Engineer: The site on ribonuclease VapC17 mixes exposed hydrophobic side chains with small polar residues and backbone groups. A binder has to cover the greasy parts while making up for the water it strips from the polar ones.

The target sequence is: MTTWILDKSAHVRLVAGATPPAGIDLTDLAICDIGELEWLYSARSATDYDSQQTSLRAYQILRAPSDIFDRVRHLQRDLAHHRGMWHRTPLPDLFIAETALHHRAGVLHHDRDYKRIAVVRPGFQACELSRGR

The starting minibinder, 74 residues long, is: QSKSAYYVRVYSALFAKALKEGTATQQDIEDLADKLVDQLKIGGARQELKDVADEVFKDFPDVANFVKEALLAN

The predicted pose of the binder on its target:
Amino acid sequence: MTTWILDKSAHVRLVAGATPPAGIDLTDLAICDIGELEWLYSARSATDYDSQQTSLRAYQILRAPSDIFDRVRHLQRDLAHHRGMWHRTPLPDLFIAETALHHRAGVLHHDRDYKRIAVVRPGFQACELSRGR
Amino acid sequence: QSKSAYYVRVYSALFAKALKEGTATQQDIEDLADKLVDQLKIGGARQELKDVADEVFKDFPDVANFVKEALLAN
Repeated sequence: MTTWILDKSAHVRLVAGATPPAGIDLTDLAICDIGELEWLYSARSATDYDSQQTSLRAYQILRAPSDIFDRVRHLQRDLAHHRGMWHRTPLPDLFIAETALHHRAGVLHHDRDYKRIAVVRPGFQACELSRGR
Repeated sequence: QSKSAYYVRVYSALFAKALKEGTATQQDIEDLADKLVDQLKIGGARQELKDVADEVFKDFPDVANFVKEALLAN
């Protein structure tokens, strides 16, 4: 059984009524530290912020490892050395991916940037919500 | 379509799994009731909570009672 960390792009779609891909149940879902911060960034008031934060307690929380910044720096460097301008992959994606790798979890997303990370991190699992795999 | 209705379904699915596997504690039952009441207060998912109590907790009457009491209080 694989746990799936929600990227904001997939989380928005699930909340709006999208069906999880085949093989992923609602019980398989998690959120990580930076994913929580990204979600709460969209809150429209302090009251809305608190309400959204309460709702996120529906998910298990997968914490970043204590060396997350070292892991993200190494990932960014490996991306830079692999191809083109790949070090420009958004920072939240790097933190989410390294947290997922630490927990042996996958990332559920609707964001093509995770394909680059999968090229340089062979154990990284990503599943795109729109394809329903 | 409401965010609260979605989160009610996520909480209910997780707790039903724990009940089926025998890993839910009495504290977990009480925590679930609080979380479902919180979603009712945030987004008015009252009908979803009633559906959850009837559907998911049919074989667990103490959990169903906690949920229904929370609905009456709100």

How do they meet?

Analyst: All the structures and binding outcomes here are predictions from a computational model, not measurements. On binder helix 1, K3 and Y6 lie against target V15, Y6 hydrogen-bonds to target Y59, and Y7 to target H11. Binder V10 and Y11 meet target A58, while binder L14 and K17 touch target T27. On helix 2, Q39 hydrogen-bonds to target S55 and I42 rests on target S51 and T54. Each mutant is compared with the working design, the best so far.

Engineer: What does L14->R do in binder helix 1?

Analyst: It is predicted to bind far more tightly, and becomes the working design. Leucine touches only target T27. Arginine keeps that contact, reaches target Q60 and hydrogen-bonds to the backbone of target A58, so its length and terminal donors probably suit this polar edge. Binder Y7, R9 and K35 also gain contacts with target A58, L26 and R57, respectively.

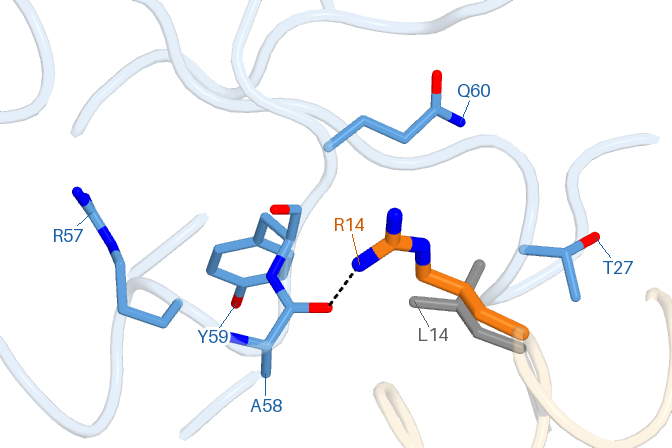
Binder L14->R near target T27, A58 and Q60, with the old side chain gray, the new one orange and target residues blue. These views use one predicted model apiece and draw its polar contacts as dashes; the text counts only contacts that most of the models share.

Engineer: And reversing that charge with R14->E?

Analyst: The mutant ranks lower, so R14 stays. Glutamate still touches target T27 but loses Q60 and the A58 backbone bond, plausibly because a carboxylate cannot stand in for arginine as a donor. A new bond from binder Y11 to the backbone of target T54 does not compensate.

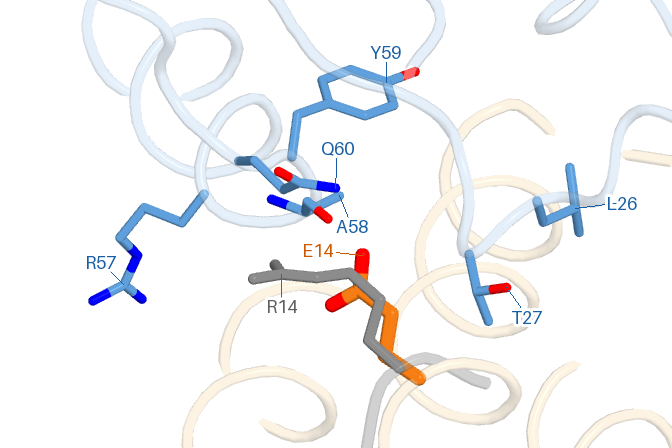
Binder R14->E with target T27, A58 and Q60.

Engineer: How does Y7->F/F60->Y fare?

Analyst: It is strongly disfavored by the calculation and is set aside. Without its hydroxyl, binder residue 7 lies against target H11, S55, L56 and Y59 but no longer hydrogen-bonds to H11, and binder I42 loses target T54. Binder loop residue 60 has no lasting target contact in either form. The missing bond is a likely cause, though the two replacements cannot be separated.

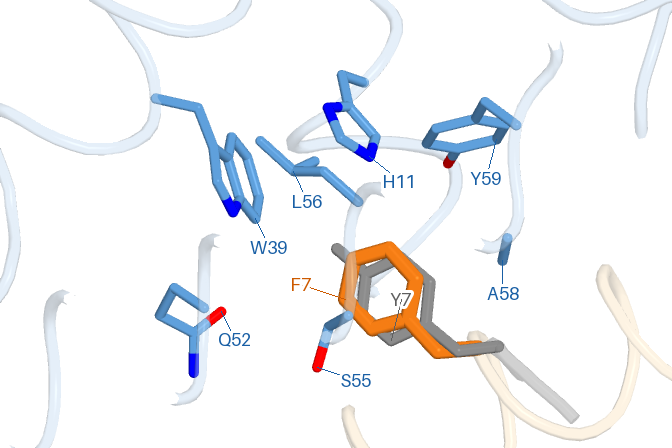
Binder Y7->F among target H11, S55, L56 and Y59.

Engineer: What about V10->F/I42->L, one replacement on each contacting helix?

Analyst: That pair is expected to reduce affinity greatly. In the working design, which stands, V10 sits among target L26, A58 and Y59, and I42 covers target S51 and T54. The mutant cannot be placed reliably on the target. A ring may crowd the space that valine fills, but there are no new contacts to confirm it.

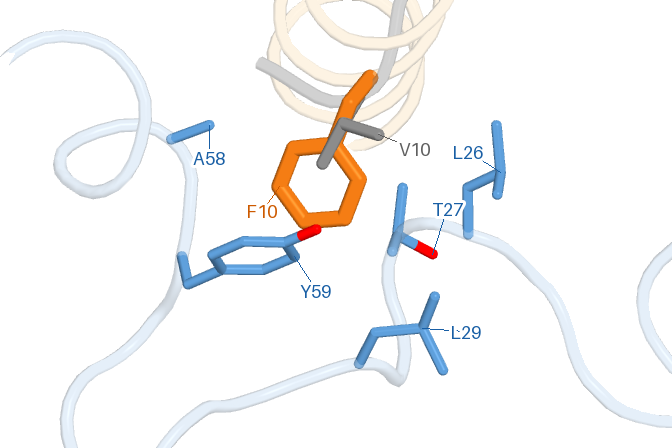
Binder V10->F beside target L26, A58 and Y59.

Engineer: Suppose binder position 14 is polar but neutral, with R14->Q.

Analyst: Binding is predicted to weaken sharply, and arginine remains. Glutamine holds only target T27, giving up Q60 and the A58 backbone bond, while binder Y7 and R9 lose target A58 and L26. Its amide can donate a hydrogen bond but may be too short to reach. Since acidic glutamate costs less, charge alone seems a poor explanation.

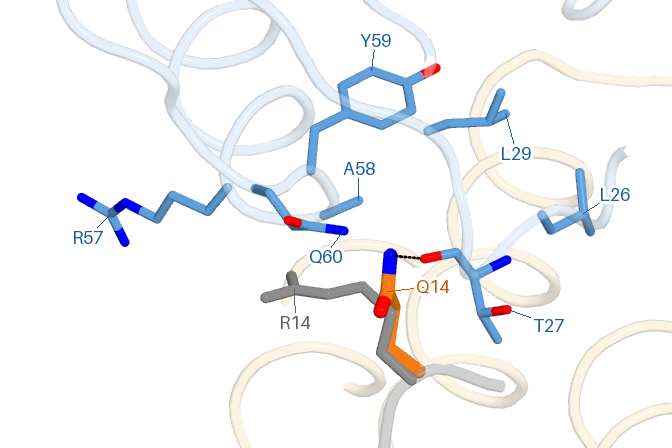
Binder R14->Q with target L26, T27, A58 and Q60.

Engineer: What comes of Y7->I/I42->N?

Analyst: It ranks far lower and is not kept. No dependable binding arrangement emerges. Isoleucine lacks the hydroxyl that binder Y7 offers target H11, and asparagine puts an amide where binder I42 lays hydrocarbon against target S51 and T54. Either change, or both, could be responsible.

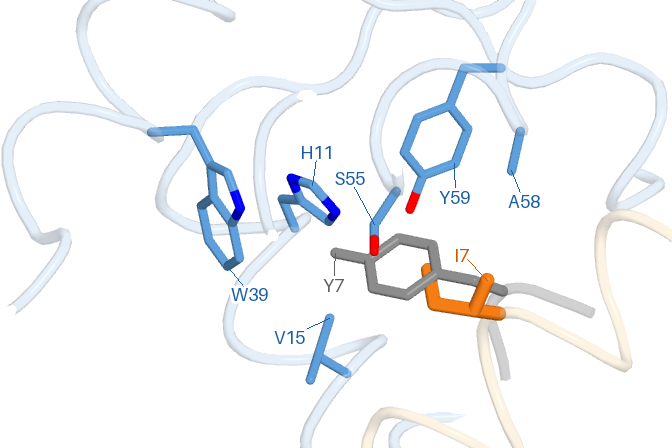
Binder Y7->I near target H11, S55, A58 and Y59.

Engineer: And I42->V by itself?

Analyst: This mutant is predicted to bind much more weakly, so I42 stays. Valine keeps the branched shape but is one carbon smaller, and it touches target S51 without reaching T54. That suggests helix 2 needs enough side chain here to span a turn of the target helix.

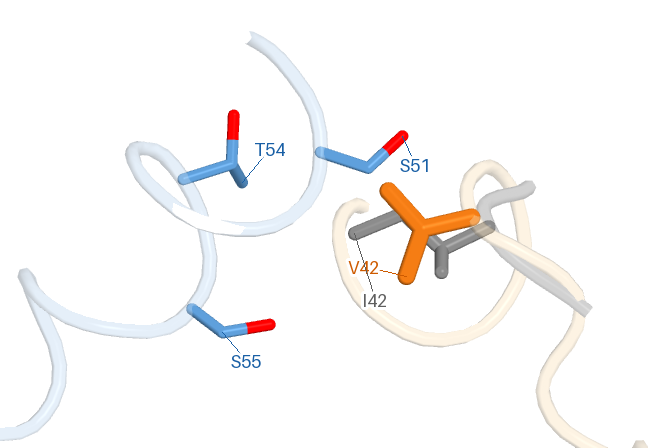
Binder I42->V opposite target S51, T54 and S55.

Engineer: What happens with V10->W/R14->T, both on helix 1?

Analyst: The calculation disfavors it heavily, leaving the working design unchanged. Its position on the target is uncertain, so any reason is an inference. Tryptophan may be too bulky for the space beside target L26, A58 and Y59, and threonine is probably too short to copy arginine's bond to the target backbone.

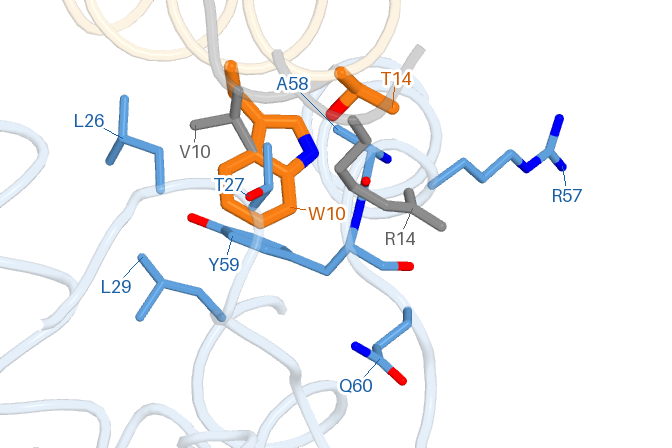
Binder V10->W/R14->T with target L26, T27, A58, Y59 and Q60.

Engineer: How about replacing two lysines, K3->M/K35->D?

Analyst: A large loss of affinity is expected, and neither is carried forward. Methionine on helix 1 touches target V15 as lysine does. On helix 2, aspartate turns a simple contact with target R57 into a salt bridge, and binder D38 forms another with it. These contacts do not explain the loss, and they show that added salt bridges need not mean a better prediction.

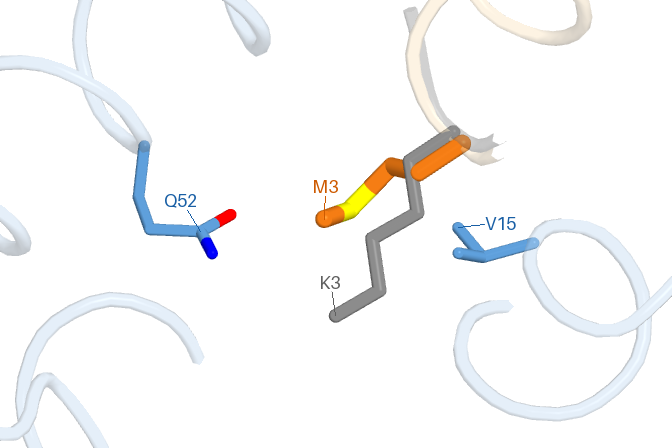
Binder K3->M near target V15 and Q52.

Engineer: What does K3->P/F15->V give?

Analyst: It is favored by the calculation, and both replacements join R14 in the working design. Proline keeps the contact with target V15, which binder Y7 now touches too. The binder's own residue 15 has no persistent target contact before or after. Proline is often tolerated in a helix's first turn and may steady this end of helix 1, but neither replacement can be credited alone.

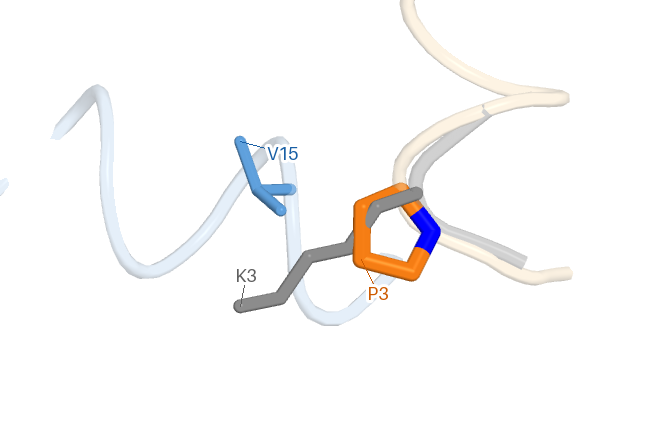
Binder K3->P beside target V15.

Engineer: What about K35->F on helix 2?

Analyst: It is expected to enhance affinity, so the working design takes F35. Lysine meets only target R57, whereas the ring lies across S55, R57 and A58. Binder Y11 also gains contact with target R57, and binder D38 forms a salt bridge with it. A broad, flat face probably covers this stretch better than a flexible chain.

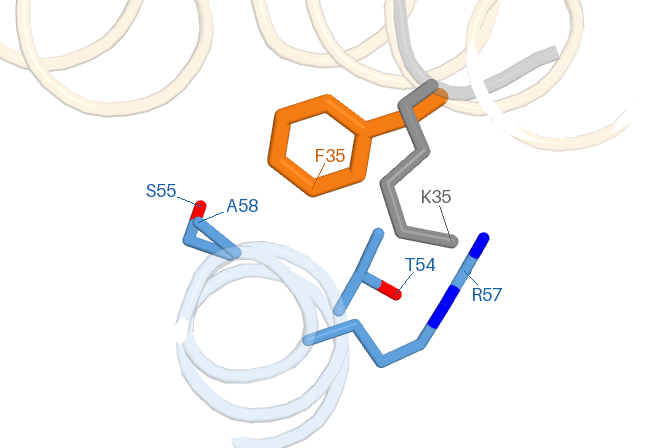
Binder K35->F with target S55, R57 and A58.

Engineer: Does removing a hydroxyl on helix 1 with Y11->F matter?

Analyst: The mutant ranks about the same, and Y11 is retained. Phenylalanine stays against target A58 but lets go of R57. Neither the hydroxyl nor that contact appears to contribute much.

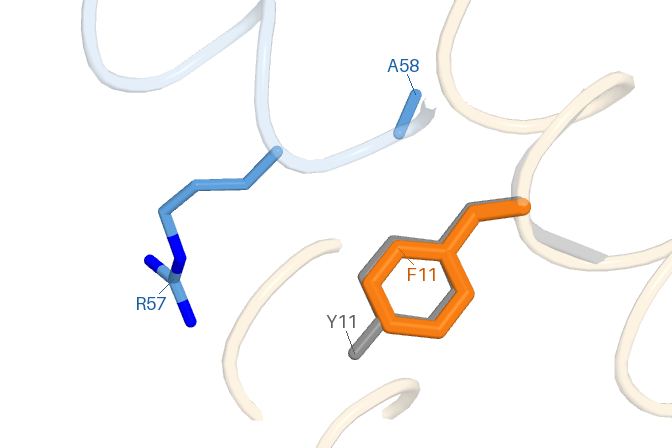
Binder Y11->F next to target R57 and A58.

Engineer: And Q1->R, in the loop at the binder's amino terminus?

Analyst: Predicted binding is essentially unchanged, so Q1 stays. Glutamine has no stable partner on the target, while arginine reaches target G17. A touch from a presumably mobile chain end may be worth little.

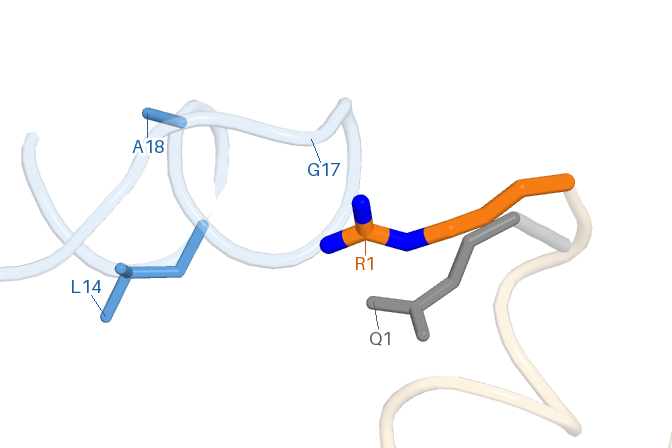
Binder Q1->R near target L14, G17 and A18.

Engineer: What is the effect of Y7->E?

Analyst: It is predicted to weaken binding greatly, and tyrosine is kept. Glutamate hydrogen-bonds to target H11 and Y59 but gives up the ring's contacts with V15, S55 and A58. Binder Y6 shifts from target Y59 toward H11 and L26, and binder V10 loses target L26. Hydrogen bonds apparently cannot replace the ring's coverage of this surface.

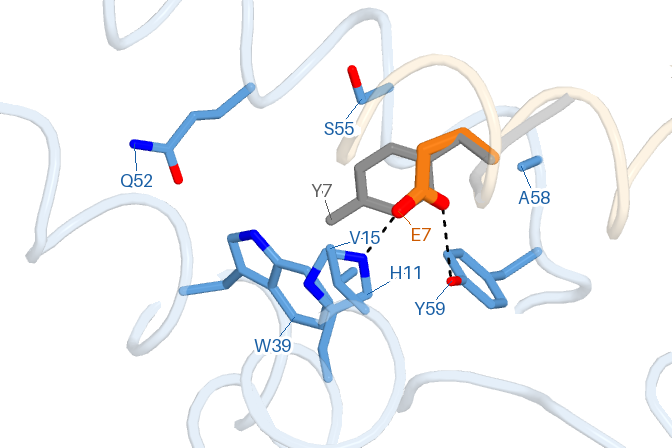
Binder Y7->E among target H11, V15, S55, A58 and Y59.

Engineer: How does Y11->R compare?

Analyst: The calculation has no clear preference, so Y11 remains. Arginine keeps target A58 and trades the ring's contact with target R57 for a hydrogen bond to its backbone, while binder K17 picks up target M1. This position seems to accept quite different side chains.

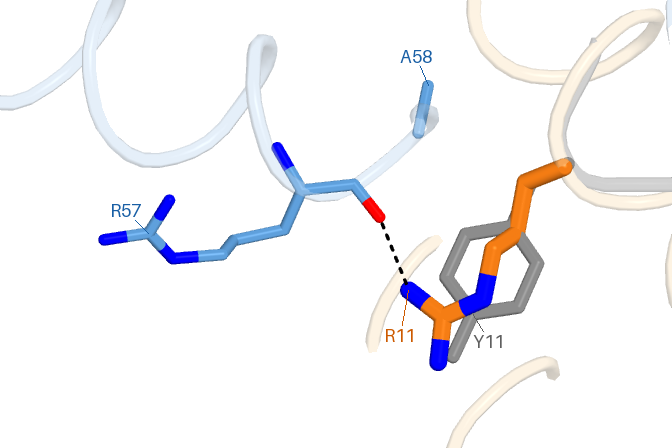
Binder Y11->R next to target R57 and A58.

Engineer: What if binder position 35 carries an amide, F35->Q?

Analyst: That is expected to reduce affinity, and F35 stays. Glutamine hydrogen-bonds to the backbone of target T54 but loses the ring's contacts with S55, R57 and A58. The salt bridge from binder D38 to target R57 goes too. The new bond seems too little to repay those losses.

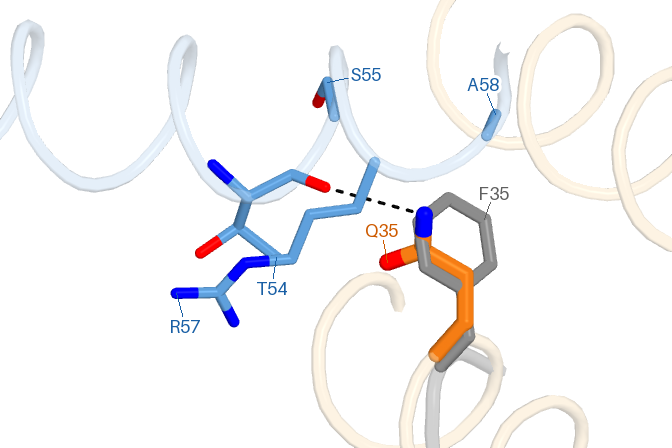
Binder F35->Q with target T54, S55, R57 and A58.

Engineer: And R9->F/R14->L, making helix 1 more hydrophobic?

Analyst: It ranks far lower and is dropped. In the working design, R9 touches target L26 and R14 engages target T27, Q60 and the A58 backbone, but the mutant has no trustworthy bound arrangement. Returning to leucine at 14 undoes a large predicted gain and could account for this, while the share of R9->F is unknown.

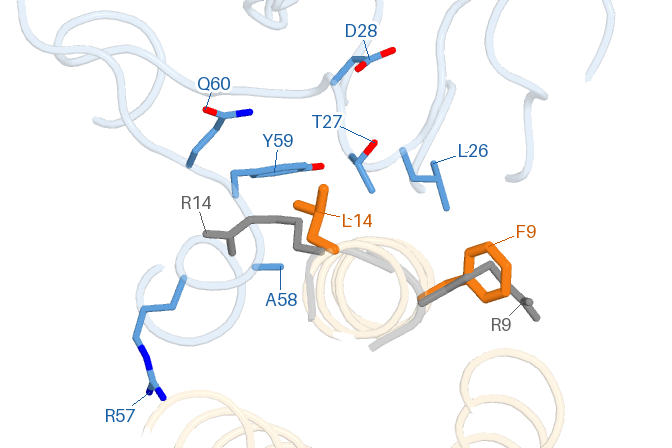
Binder R9->F/R14->L laid onto the earlier design's pose, near target L26, T27, A58 and Q60.

Engineer: What does adding a hydroxyl with F35->Y do?

Analyst: Expected affinity stays about level, and the working design keeps F35. Tyrosine covers the same target S55, R57 and A58 and adds a hydrogen bond to the S55 backbone. The ring probably does the work, with the bond perhaps only repaying the hydroxyl's lost water.

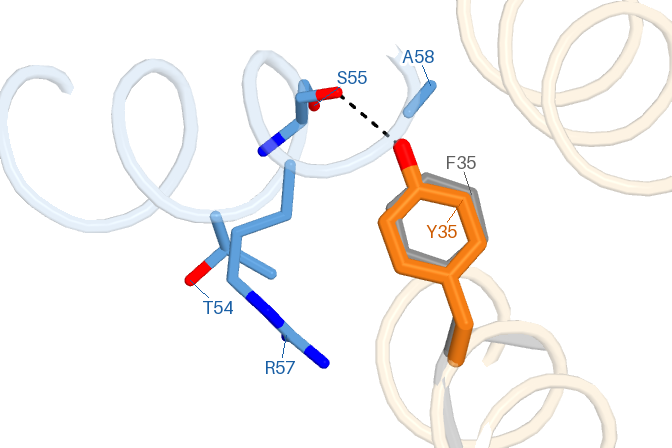
Binder F35->Y beside target S55, R57 and A58.

Engineer: And an aliphatic side chain there, F35->L?

Analyst: It is predicted to bind more weakly, so phenylalanine is retained. Leucine reaches target A58 but neither S55 nor R57. Binder Y11 also loses target R57, and binder I42 loses target T54. Being hydrophobic seems insufficient without the breadth of a ring.

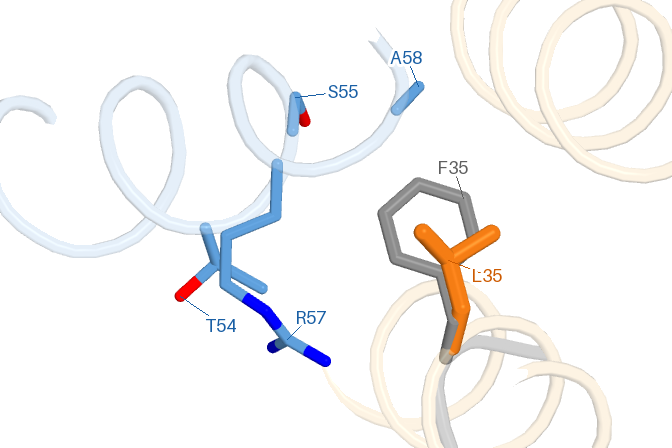
Binder F35->L with target T54, S55, R57 and A58.

Engineer: Which design ranks highest overall?

Analyst: The one carrying K3->P/L14->R/F15->V/K35->F. It ranks far higher than the start, and its interface is predicted with confidence.

Its sequence is: QSPSAYYVRVYSARVAKALKEGTATQQDIEDLADFLVDQLKIGGARQELKDVADEVFKDFPDVANFVKEALLAN

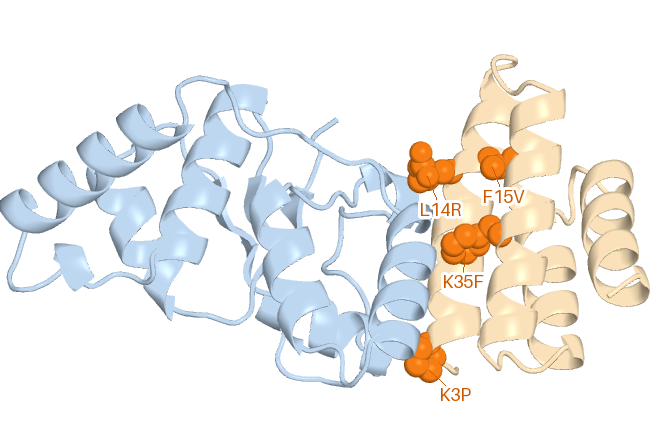
The whole final complex, with the target pale blue, the binder pale orange and side chains that differ from the start as orange spheres.

Engineer: So what does this target want from a binder?

Analyst: The predictions favor two helices gathered around the target stretch from S51 to Q60. On helix 1, they favor arginine at 14, long enough to bond to the backbone of target A58, and tyrosine at 7, combining broad ring contact with a bond to target H11. On helix 2, they favor phenylalanine or tyrosine at 35, across target S55, R57 and A58, and isoleucine at 42, spanning target S51 and T54. Binder Y6, D38 and Q39 add polar links to target Y59, R57 and S55, though their importance is untested.

Binder P3 and V15 are favored as a pair, and positions 1 and 11 look tolerant. The calculation disfavors shorter side chains at binder 14, valine at 42, glutamate at 7 and loss of the ring at 35. Large aromatics at 10 also look risky, though that rests only on paired replacements. Across this site, the predictions favor keeping a well-fitted ring over trading it for an extra hydrogen bond at positions 7 and 35.